Lecture notes: redesigning a helical minibinder against an SRPBCC domain

The target is an SRPBCC domain-containing protein from a Cryomorphaceae bacterium; the sequence used may be one domain of a longer protein. SRPBCC proteins share a fold that typically encloses a deep, largely hydrophobic ligand-binding cavity. Structures and binding effects alike were computed with a structure prediction model, and nothing here was measured.

Target sequence: MIQTRVSHITKELIHKCIDLNAPRKRVWEVLTEEPCVRAWYSRFNPGSFAETDWQLGSKVRIDDGHGFGLVARVVENNPNYALKIEYLGFLENGQEDLESEDAHNVKGFTEAYKLYEEGGITTLSIEQETSEEYLGLFMGMWDQALLKIKELAENKPSTF

The binder is a 67-residue helical minibinder.

Starting binder sequence: EERVPPEIYEKVRDFLIENGGEFGKELLKNDKEYFTKEDIRLIVDRFGKFILFLLGSSLSSFYFSNR

Predicted structure:
Amino acid sequence: MIQTRVSHITKELIHKCIDLNAPRKRVWEVLTEEPCVRAWYSRFNPGSFAETDWQLGSKVRIDDGHGFGLVARVVENNPNYALKIEYLGFLENGQEDLESEDAHNVKGFTEAYKLYEEGGITTLSIEQETSEEYLGLFMGMWDQALLKIKELAENKPSTF
Amino acid sequence: EERVPPEIYEKVRDFLIENGGEFGKELLKNDKEYFTKEDIRLIVDRFGKFILFLLGSSLSSFYFSNR
């Protein structure tokens, strides 16, 4: 009889950068405003969305459209410069699961965004902690998501 | 008895080929043509619940159903 224990999780770090021909404020809007977030989140899981106000200390509930997903907390929000969330557990059937063994397998891993602007070009840097098992999936998904973020940021509506 | 829909099957199989190592080879042996809820439970036990989010919401819906 084998008991499952959470002693073998190896933390990996994903670091990616992309240059965007757009002001930092516009890139921040794409990262945080619900219609934009839903659009680039689709590169991870179609139909997913975030329920949050992004304020420091607030929960972030990432829902796959069926009540399953992740729960995180905002641990850094410096508007237009930096955003960081820390995973707490899972969303399951619309309810937070922060105490199970599954929740503890993701708890403490972070997802961070930093913006730097020079000469009309914004550099977005992301850093995501993840388990080795998910590394390949996340690398590909981030590549696609960053291209979508770039598209949204650079294709401003004519009303601006 | 109940089978993972075809579109989910391919995502799960591709994941196991790319990331499953010896576990994936064993689960896929004998030209496995479908996955059951029990197969998905074994995958979740090995890789964690987060895989249900990463492979698509159809998988989470299938896994948590009462059928």

The target site mixes greasy and acidic surface. Its helices supply F44, Y134, L137, F138 and M141 along with D102 and E133; its strands supply I62, L70, F90 and E92; its loops supply N45, S48, D64, H66, F68 and G69. The binder meets it mainly with helix 4, where F50, F53 and L54 pack against greasy residues and K49 faces the acids. F15 on helix 1, F47 on helix 3, and S57, S60 and F64 on helix 5 fill in around them.

Each step made one mutation in the best design so far, the parent. A mutation predicted to improve on the parent was carried forward; any other was dropped.

The first step was F64W, on helix 5 of the binder. F64 lay against the target's F68 and E92. The mutant was a poorer predicted binder. W64 still touched both residues, but the binder's K49 lost its salt bridge with target D102 and F53 lost its packing on F68. The larger tryptophan ring may have fitted less well here.

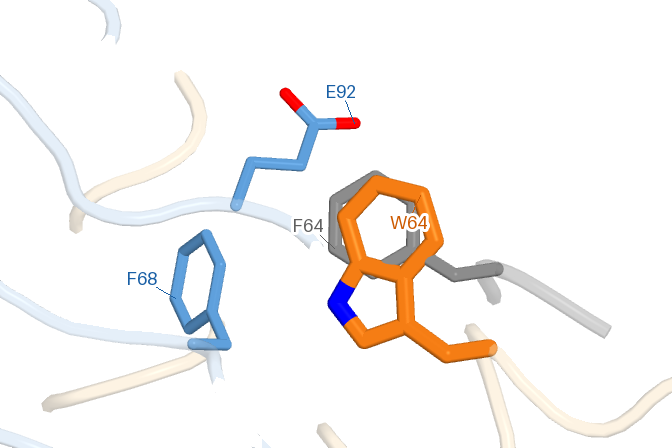
Close-up of F64W, with the old side chain in gray, the new one in orange, and target residues F68 and E92 in blue. Throughout, dashed lines are the polar contacts of just the one model drawn; a bond that most other predictions lack is treated as absent in the text.

The second step was G56L, in the loop between binder helices 4 and 5. G56 made only slight contact with target N45. Predicted affinity decreased sharply. L56 gained no real contact of its own, while K49 lost salt bridges with target D97 and D102. Glycine has no side chain, so this tight spot may simply lack room for leucine.

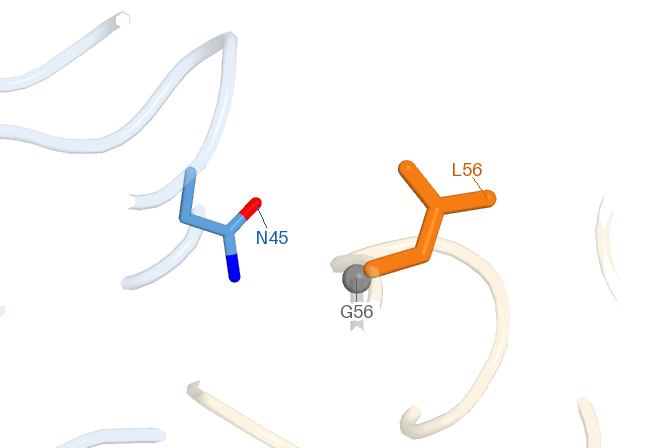
Close-up of G56L beside target residue N45.

Next came F50L, in the middle of helix 4. F50 reached into a greasy patch of the target formed by L70, Y87, F90, V106, Y134 and F138. The mutation is expected to help, and L50 joined the parent. Leucine kept only L70, Y134 and F138, so a count of neighbors doesn't explain the gain. One inference is that a flexible, non-aromatic chain settles into this patch more easily than a rigid ring.

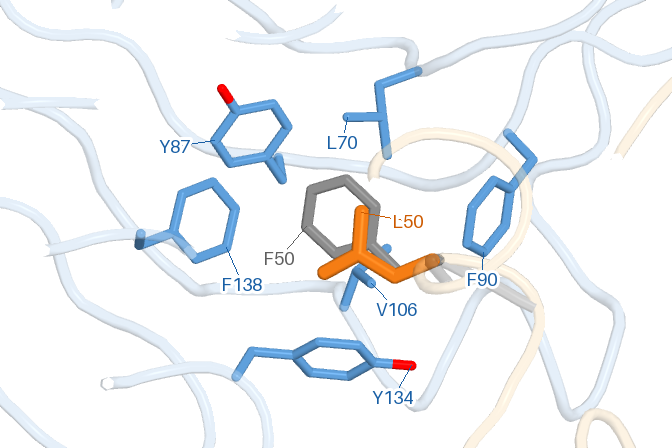
Close-up of F50L with target residues L70, Y87, F90, V106, Y134 and F138.

The fourth step, K49E, reversed a charge on helix 4. K49 packed on target F68, F90 and D102 and formed salt bridges with E92 and D102. The mutation is expected to hurt. E49 kept the packing and gained a backbone hydrogen bond to D102, but its negative charge now sat near target E92, D97 and D102. Repulsion between like charges is the likely reason.

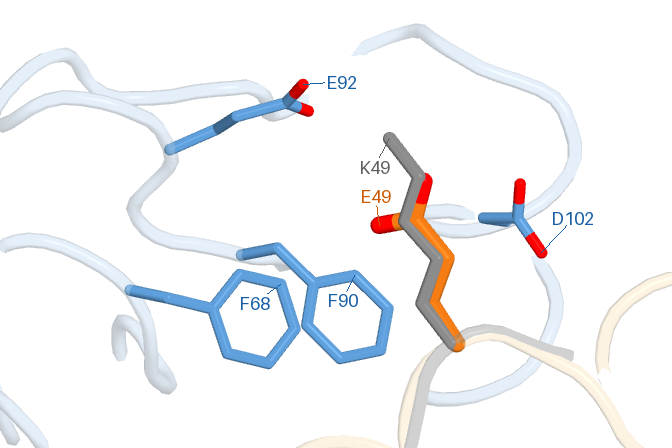
Close-up of K49E with target residues F68, F90, E92 and D102.

L50M returned to the position changed two steps earlier, where L50 lay against target L70, Y134 and F138. Predicted affinity was essentially unchanged, so the parent kept leucine. The longer M50 reached Y87 and V106 as well, while K49 lost its salt bridge with D102. Both side chains are flexible and greasy, which may be why the patch accepted either.

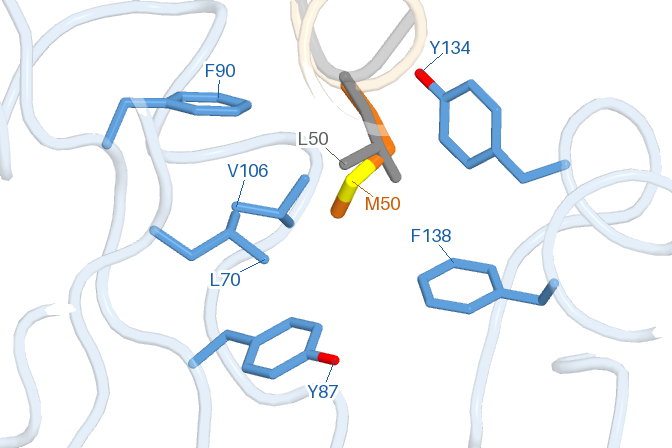
Close-up of L50M with target residues L70, Y87, F90, V106, Y134 and F138.

The sixth step was F64K, on helix 5, replacing the ring that packed on target F68 and E92. The mutant was a poorer predicted binder. K64's side chain formed hydrogen bonds to the backbone of H66 and to N93, but the packing on F68 and E92 was gone. Those polar contacts probably didn't make up for the lost aromatic surface.

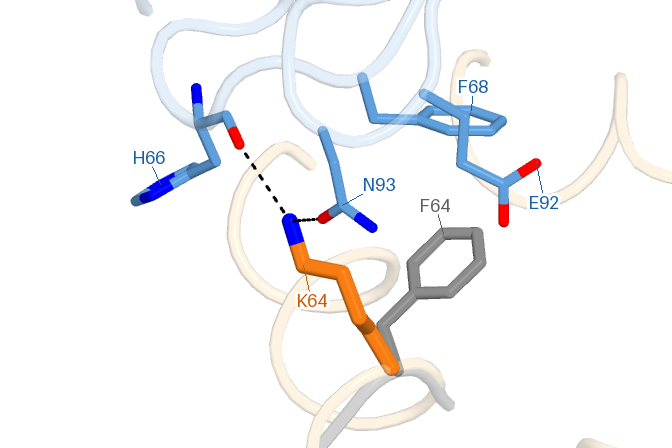
Close-up of F64K with target residues H66, F68, E92 and N93.

L54N followed, on helix 4. L54 was buried against target Y134, L137, F138 and M141. Predicted affinity decreased. N54 touched only F138 and M141, and made no hydrogen bond to the target. A polar amide is a likely mismatch for such greasy surroundings.

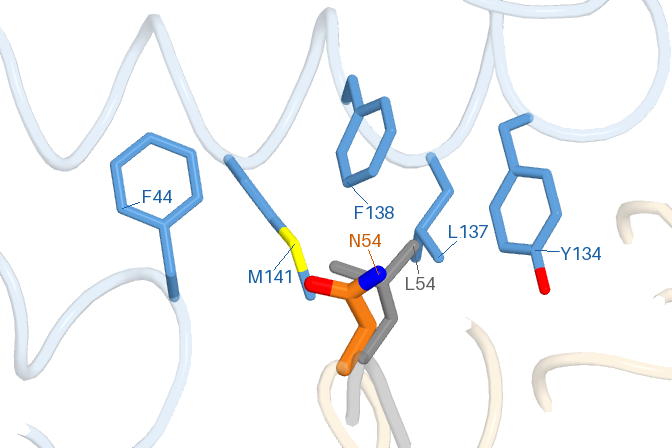
Close-up of L54N with target residues F44, Y134, L137, F138 and M141.

The eighth step, D45E, was on helix 3 of the binder, at a residue with no steady contact with the target. The mutant was predicted to bind about as well as the parent, which stayed as it was. E45 made no steady contact either. It keeps the negative charge and adds only a little length, so a neutral result is unsurprising.

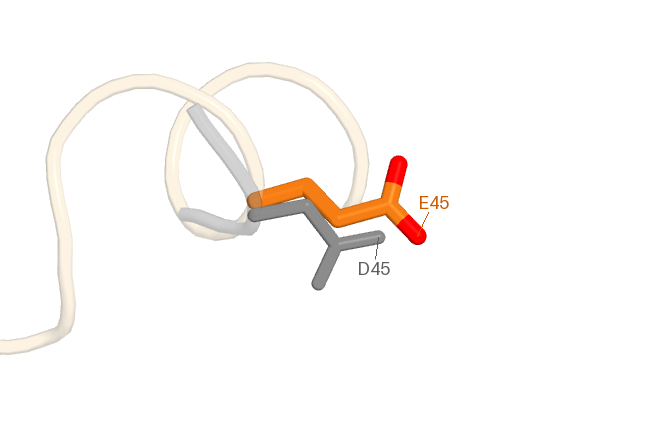
Close-up of D45E, where no target residue is close enough to be drawn.

S60R came next, on helix 5. S60 made a hydrogen bond to target D64 and packed on F68. The mutation is expected to help, and R60 joined L50 in the parent. The arginine formed a salt bridge with D64 and packed on both H66 and F68. Its positive charge and longer reach suit an acid that has an aromatic neighbor.

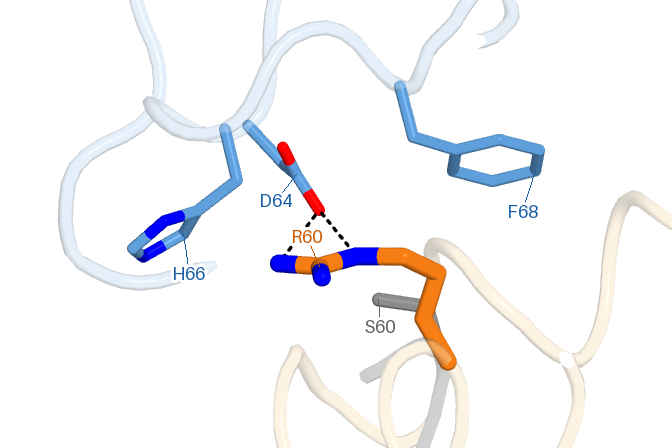
Close-up of S60R with target residues D64, H66 and F68.

The tenth step was F53K, on helix 4. F53 packed on target N45, S48, I62, D64 and G69, and its backbone made a hydrogen bond to N45. The mutant was a far poorer predicted binder. The model could not place the complex with confidence, so there are no new contacts to interpret. Putting a charged chain where a greasy ring had been buried is a plausible cause.

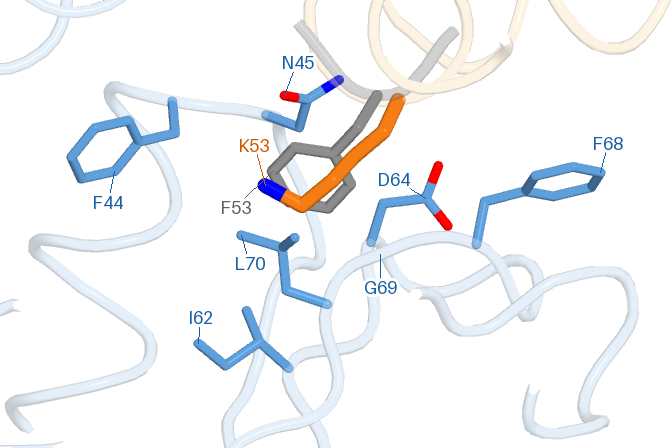
Close-up of F53K with target residues F44, N45, I62, D64, F68, G69 and L70.

R60M then tested the arginine on helix 5, which held a salt bridge with target D64 and packed on H66 and F68. Predicted affinity decreased by a wide margin. M60 still touched F68 but lost D64 and H66. Methionine is also long, so length alone doesn't seem to be enough; the missing positive charge is the likelier reason, though several contacts elsewhere shifted too.

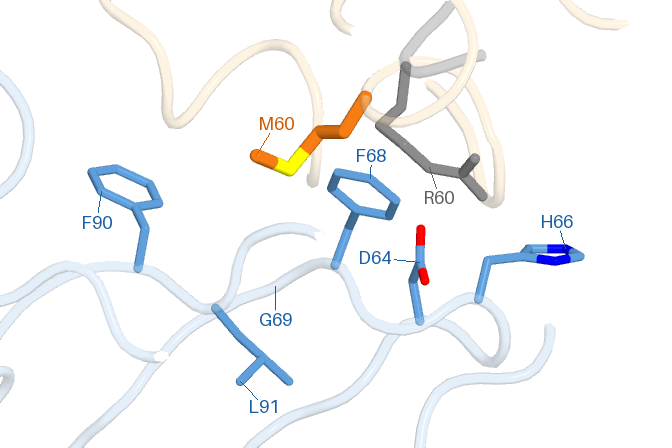
Close-up of R60M with target residues D64, H66, F68, G69, F90 and L91.

The twelfth step was F47V, on helix 3. F47 packed on target E133, and its backbone made a hydrogen bond to Y134. Predicted affinity barely moved, and the parent kept phenylalanine. V47 gave up the packing on E133 but held the backbone bond and packed on Y134. That bond doesn't depend on the side chain, which may explain the tolerance.

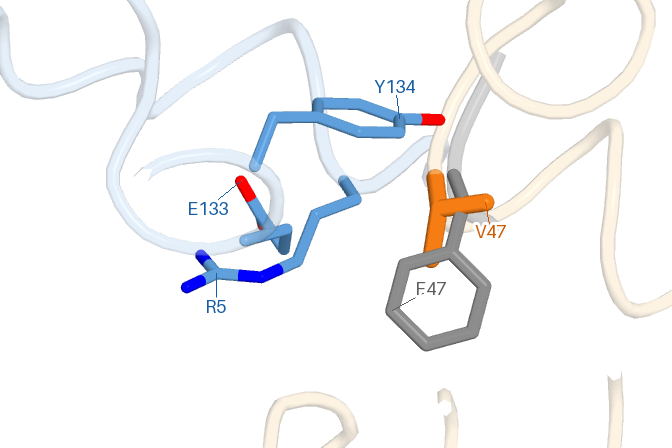
Close-up of F47V with target residues R5, E133 and Y134.

F53S went back to helix 4, to the phenylalanine packed among target N45, S48, I62, D64 and G69. The mutation is expected to hurt badly. S53 kept the backbone hydrogen bond to N45, added a side-chain hydrogen bond to D64 and touched F68, but the rest of the packing disappeared. A small polar side chain probably leaves this site underfilled.

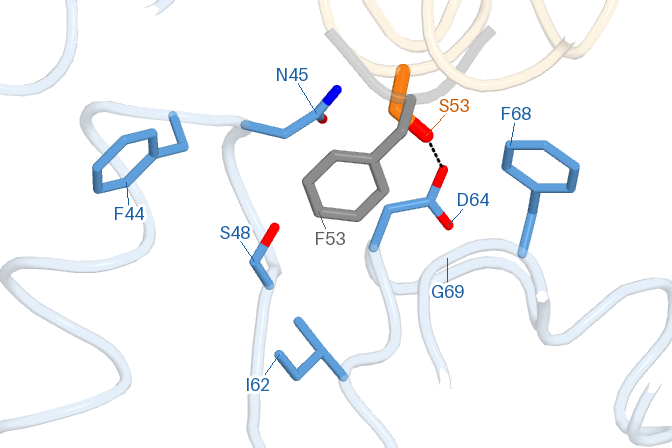
Close-up of F53S with target residues F44, N45, S48, I62, D64, F68 and G69.

L54N was then tried again, this time with R60 in the parent. L54 still packed on target Y134, L137, F138 and M141. The mutant was a much poorer predicted binder, a larger drop than the first time. N54 again kept only F138 and M141. The same mismatch of polar with greasy fits both results, but the contacts don't show why the penalty grew.

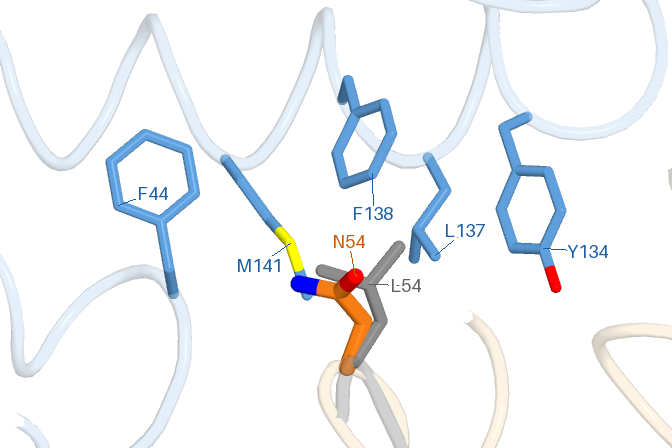
Close-up of L54N, in the parent carrying R60, with target residues F44, Y134, L137, F138 and M141.

F64W was also repeated in the newer parent, where F64 packed on target F68 and E92. Predicted affinity fell heavily, again by more than before. This time W64 kept E92 but lost F68. As in the first test, the bulkier ring seems to suit this spot less well than phenylalanine.

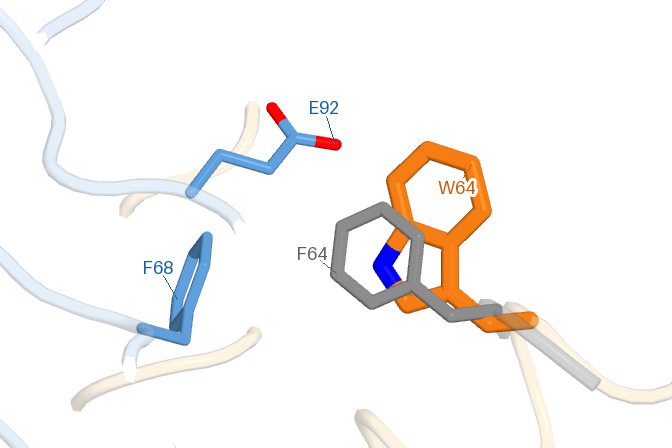
Close-up of F64W, in the parent carrying R60, with target residues F68 and E92.

The sixteenth step was L50H, on helix 4, where L50 packed on target L70, Y134 and F138. The mutant was a far poorer predicted binder. H50 touched all three and F90 besides, so contact was not what it lacked. Histidine is a polar ring, and that polarity probably sits badly in a greasy patch.

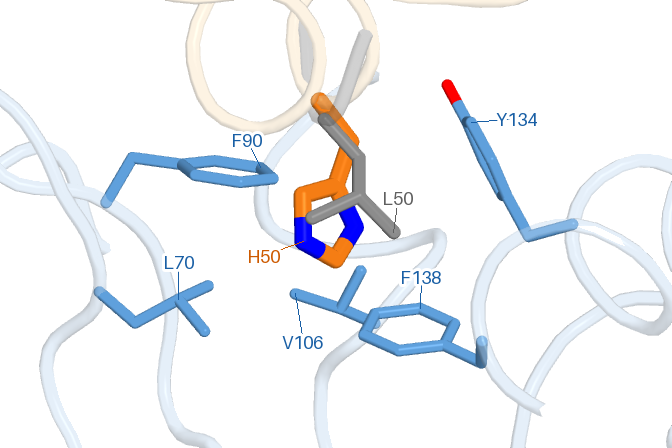
Close-up of L50H with target residues L70, F90, V106, Y134 and F138.

L52V came next, also on helix 4. L52 packed on target F68. The mutation is expected to hurt severely. V52 still touched F68, so the listed contacts don't account for the size of the drop. Valine is shorter and may fill the space less fully.

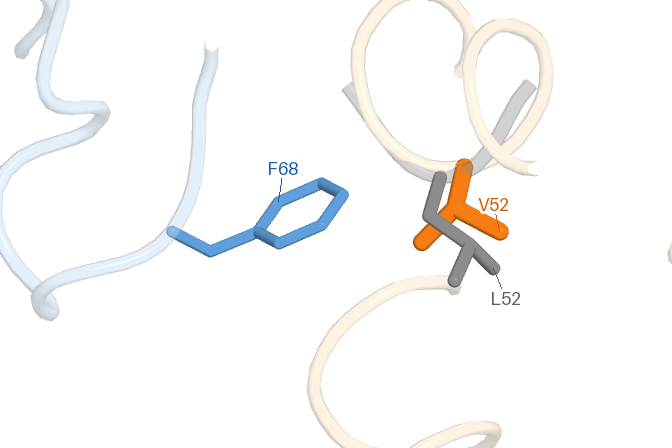
Close-up of L52V with target residue F68.

The last step was G56A, in the loop after helix 4, where G56 only grazed target N45. Predicted affinity decreased greatly. A56 made no steady contact with the target. As with leucine earlier, any side chain here seems unwelcome, perhaps because the loop relies on glycine's small size or flexibility.

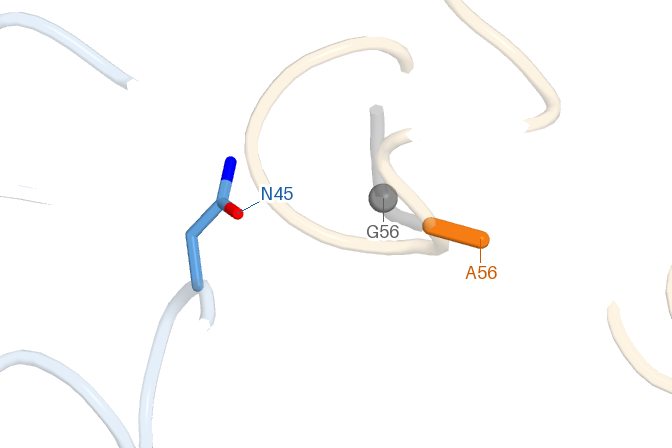
Close-up of G56A beside target residue N45.

The best design overall is therefore the parent with F50L and S60R, a far better predicted binder than the starting one.

Final binder sequence: EERVPPEIYEKVRDFLIENGGEFGKELLKNDKEYFTKEDIRLIVDRFGKLILFLLGSSLRSFYFSNR

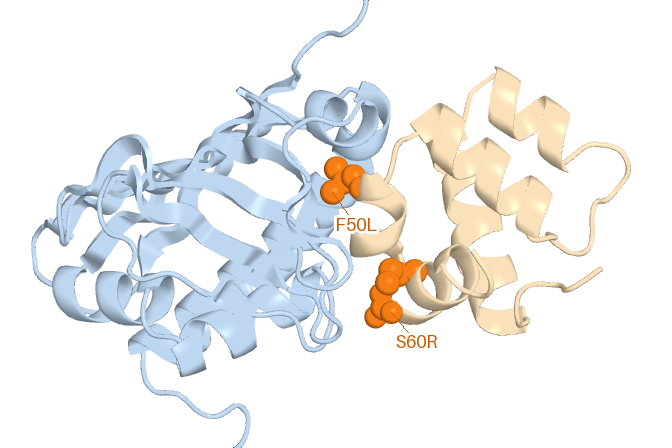
The whole final complex, with the target in pale blue, the binder in pale orange, and the side chains that differ from the start as orange spheres.

What does this target want from a binder? The predictions favor a greasy face on helix 4. Position 50, against target L70, Y134 and F138, favors a flexible non-aromatic side chain: leucine and methionine scored alike, phenylalanine was poorer and histidine much poorer. Position 53 favors phenylalanine over lysine or serine, position 54 favors leucine over asparagine, and position 52 favors leucine over valine, for reasons the contacts leave unclear.

Around that face, the target's acids call for positive charge. Lysine at 49, near E92 and D102, was preferred to glutamate, and arginine at 60, beside D64 and F68, to serine or methionine. At 64, phenylalanine was preferred to both tryptophan and lysine. Glycine at 56 is best left alone, since alanine and leucine were both predicted to be costly. Positions 45 and 47 tolerated the single change tried at each.

The things to avoid are polar side chains in the greasy patch, negative charge near the target's acids, and side chains in the tight loop. The final model also shows binder R46 paired with target E133 and R67 with E92, but neither was varied, so their importance remains untested.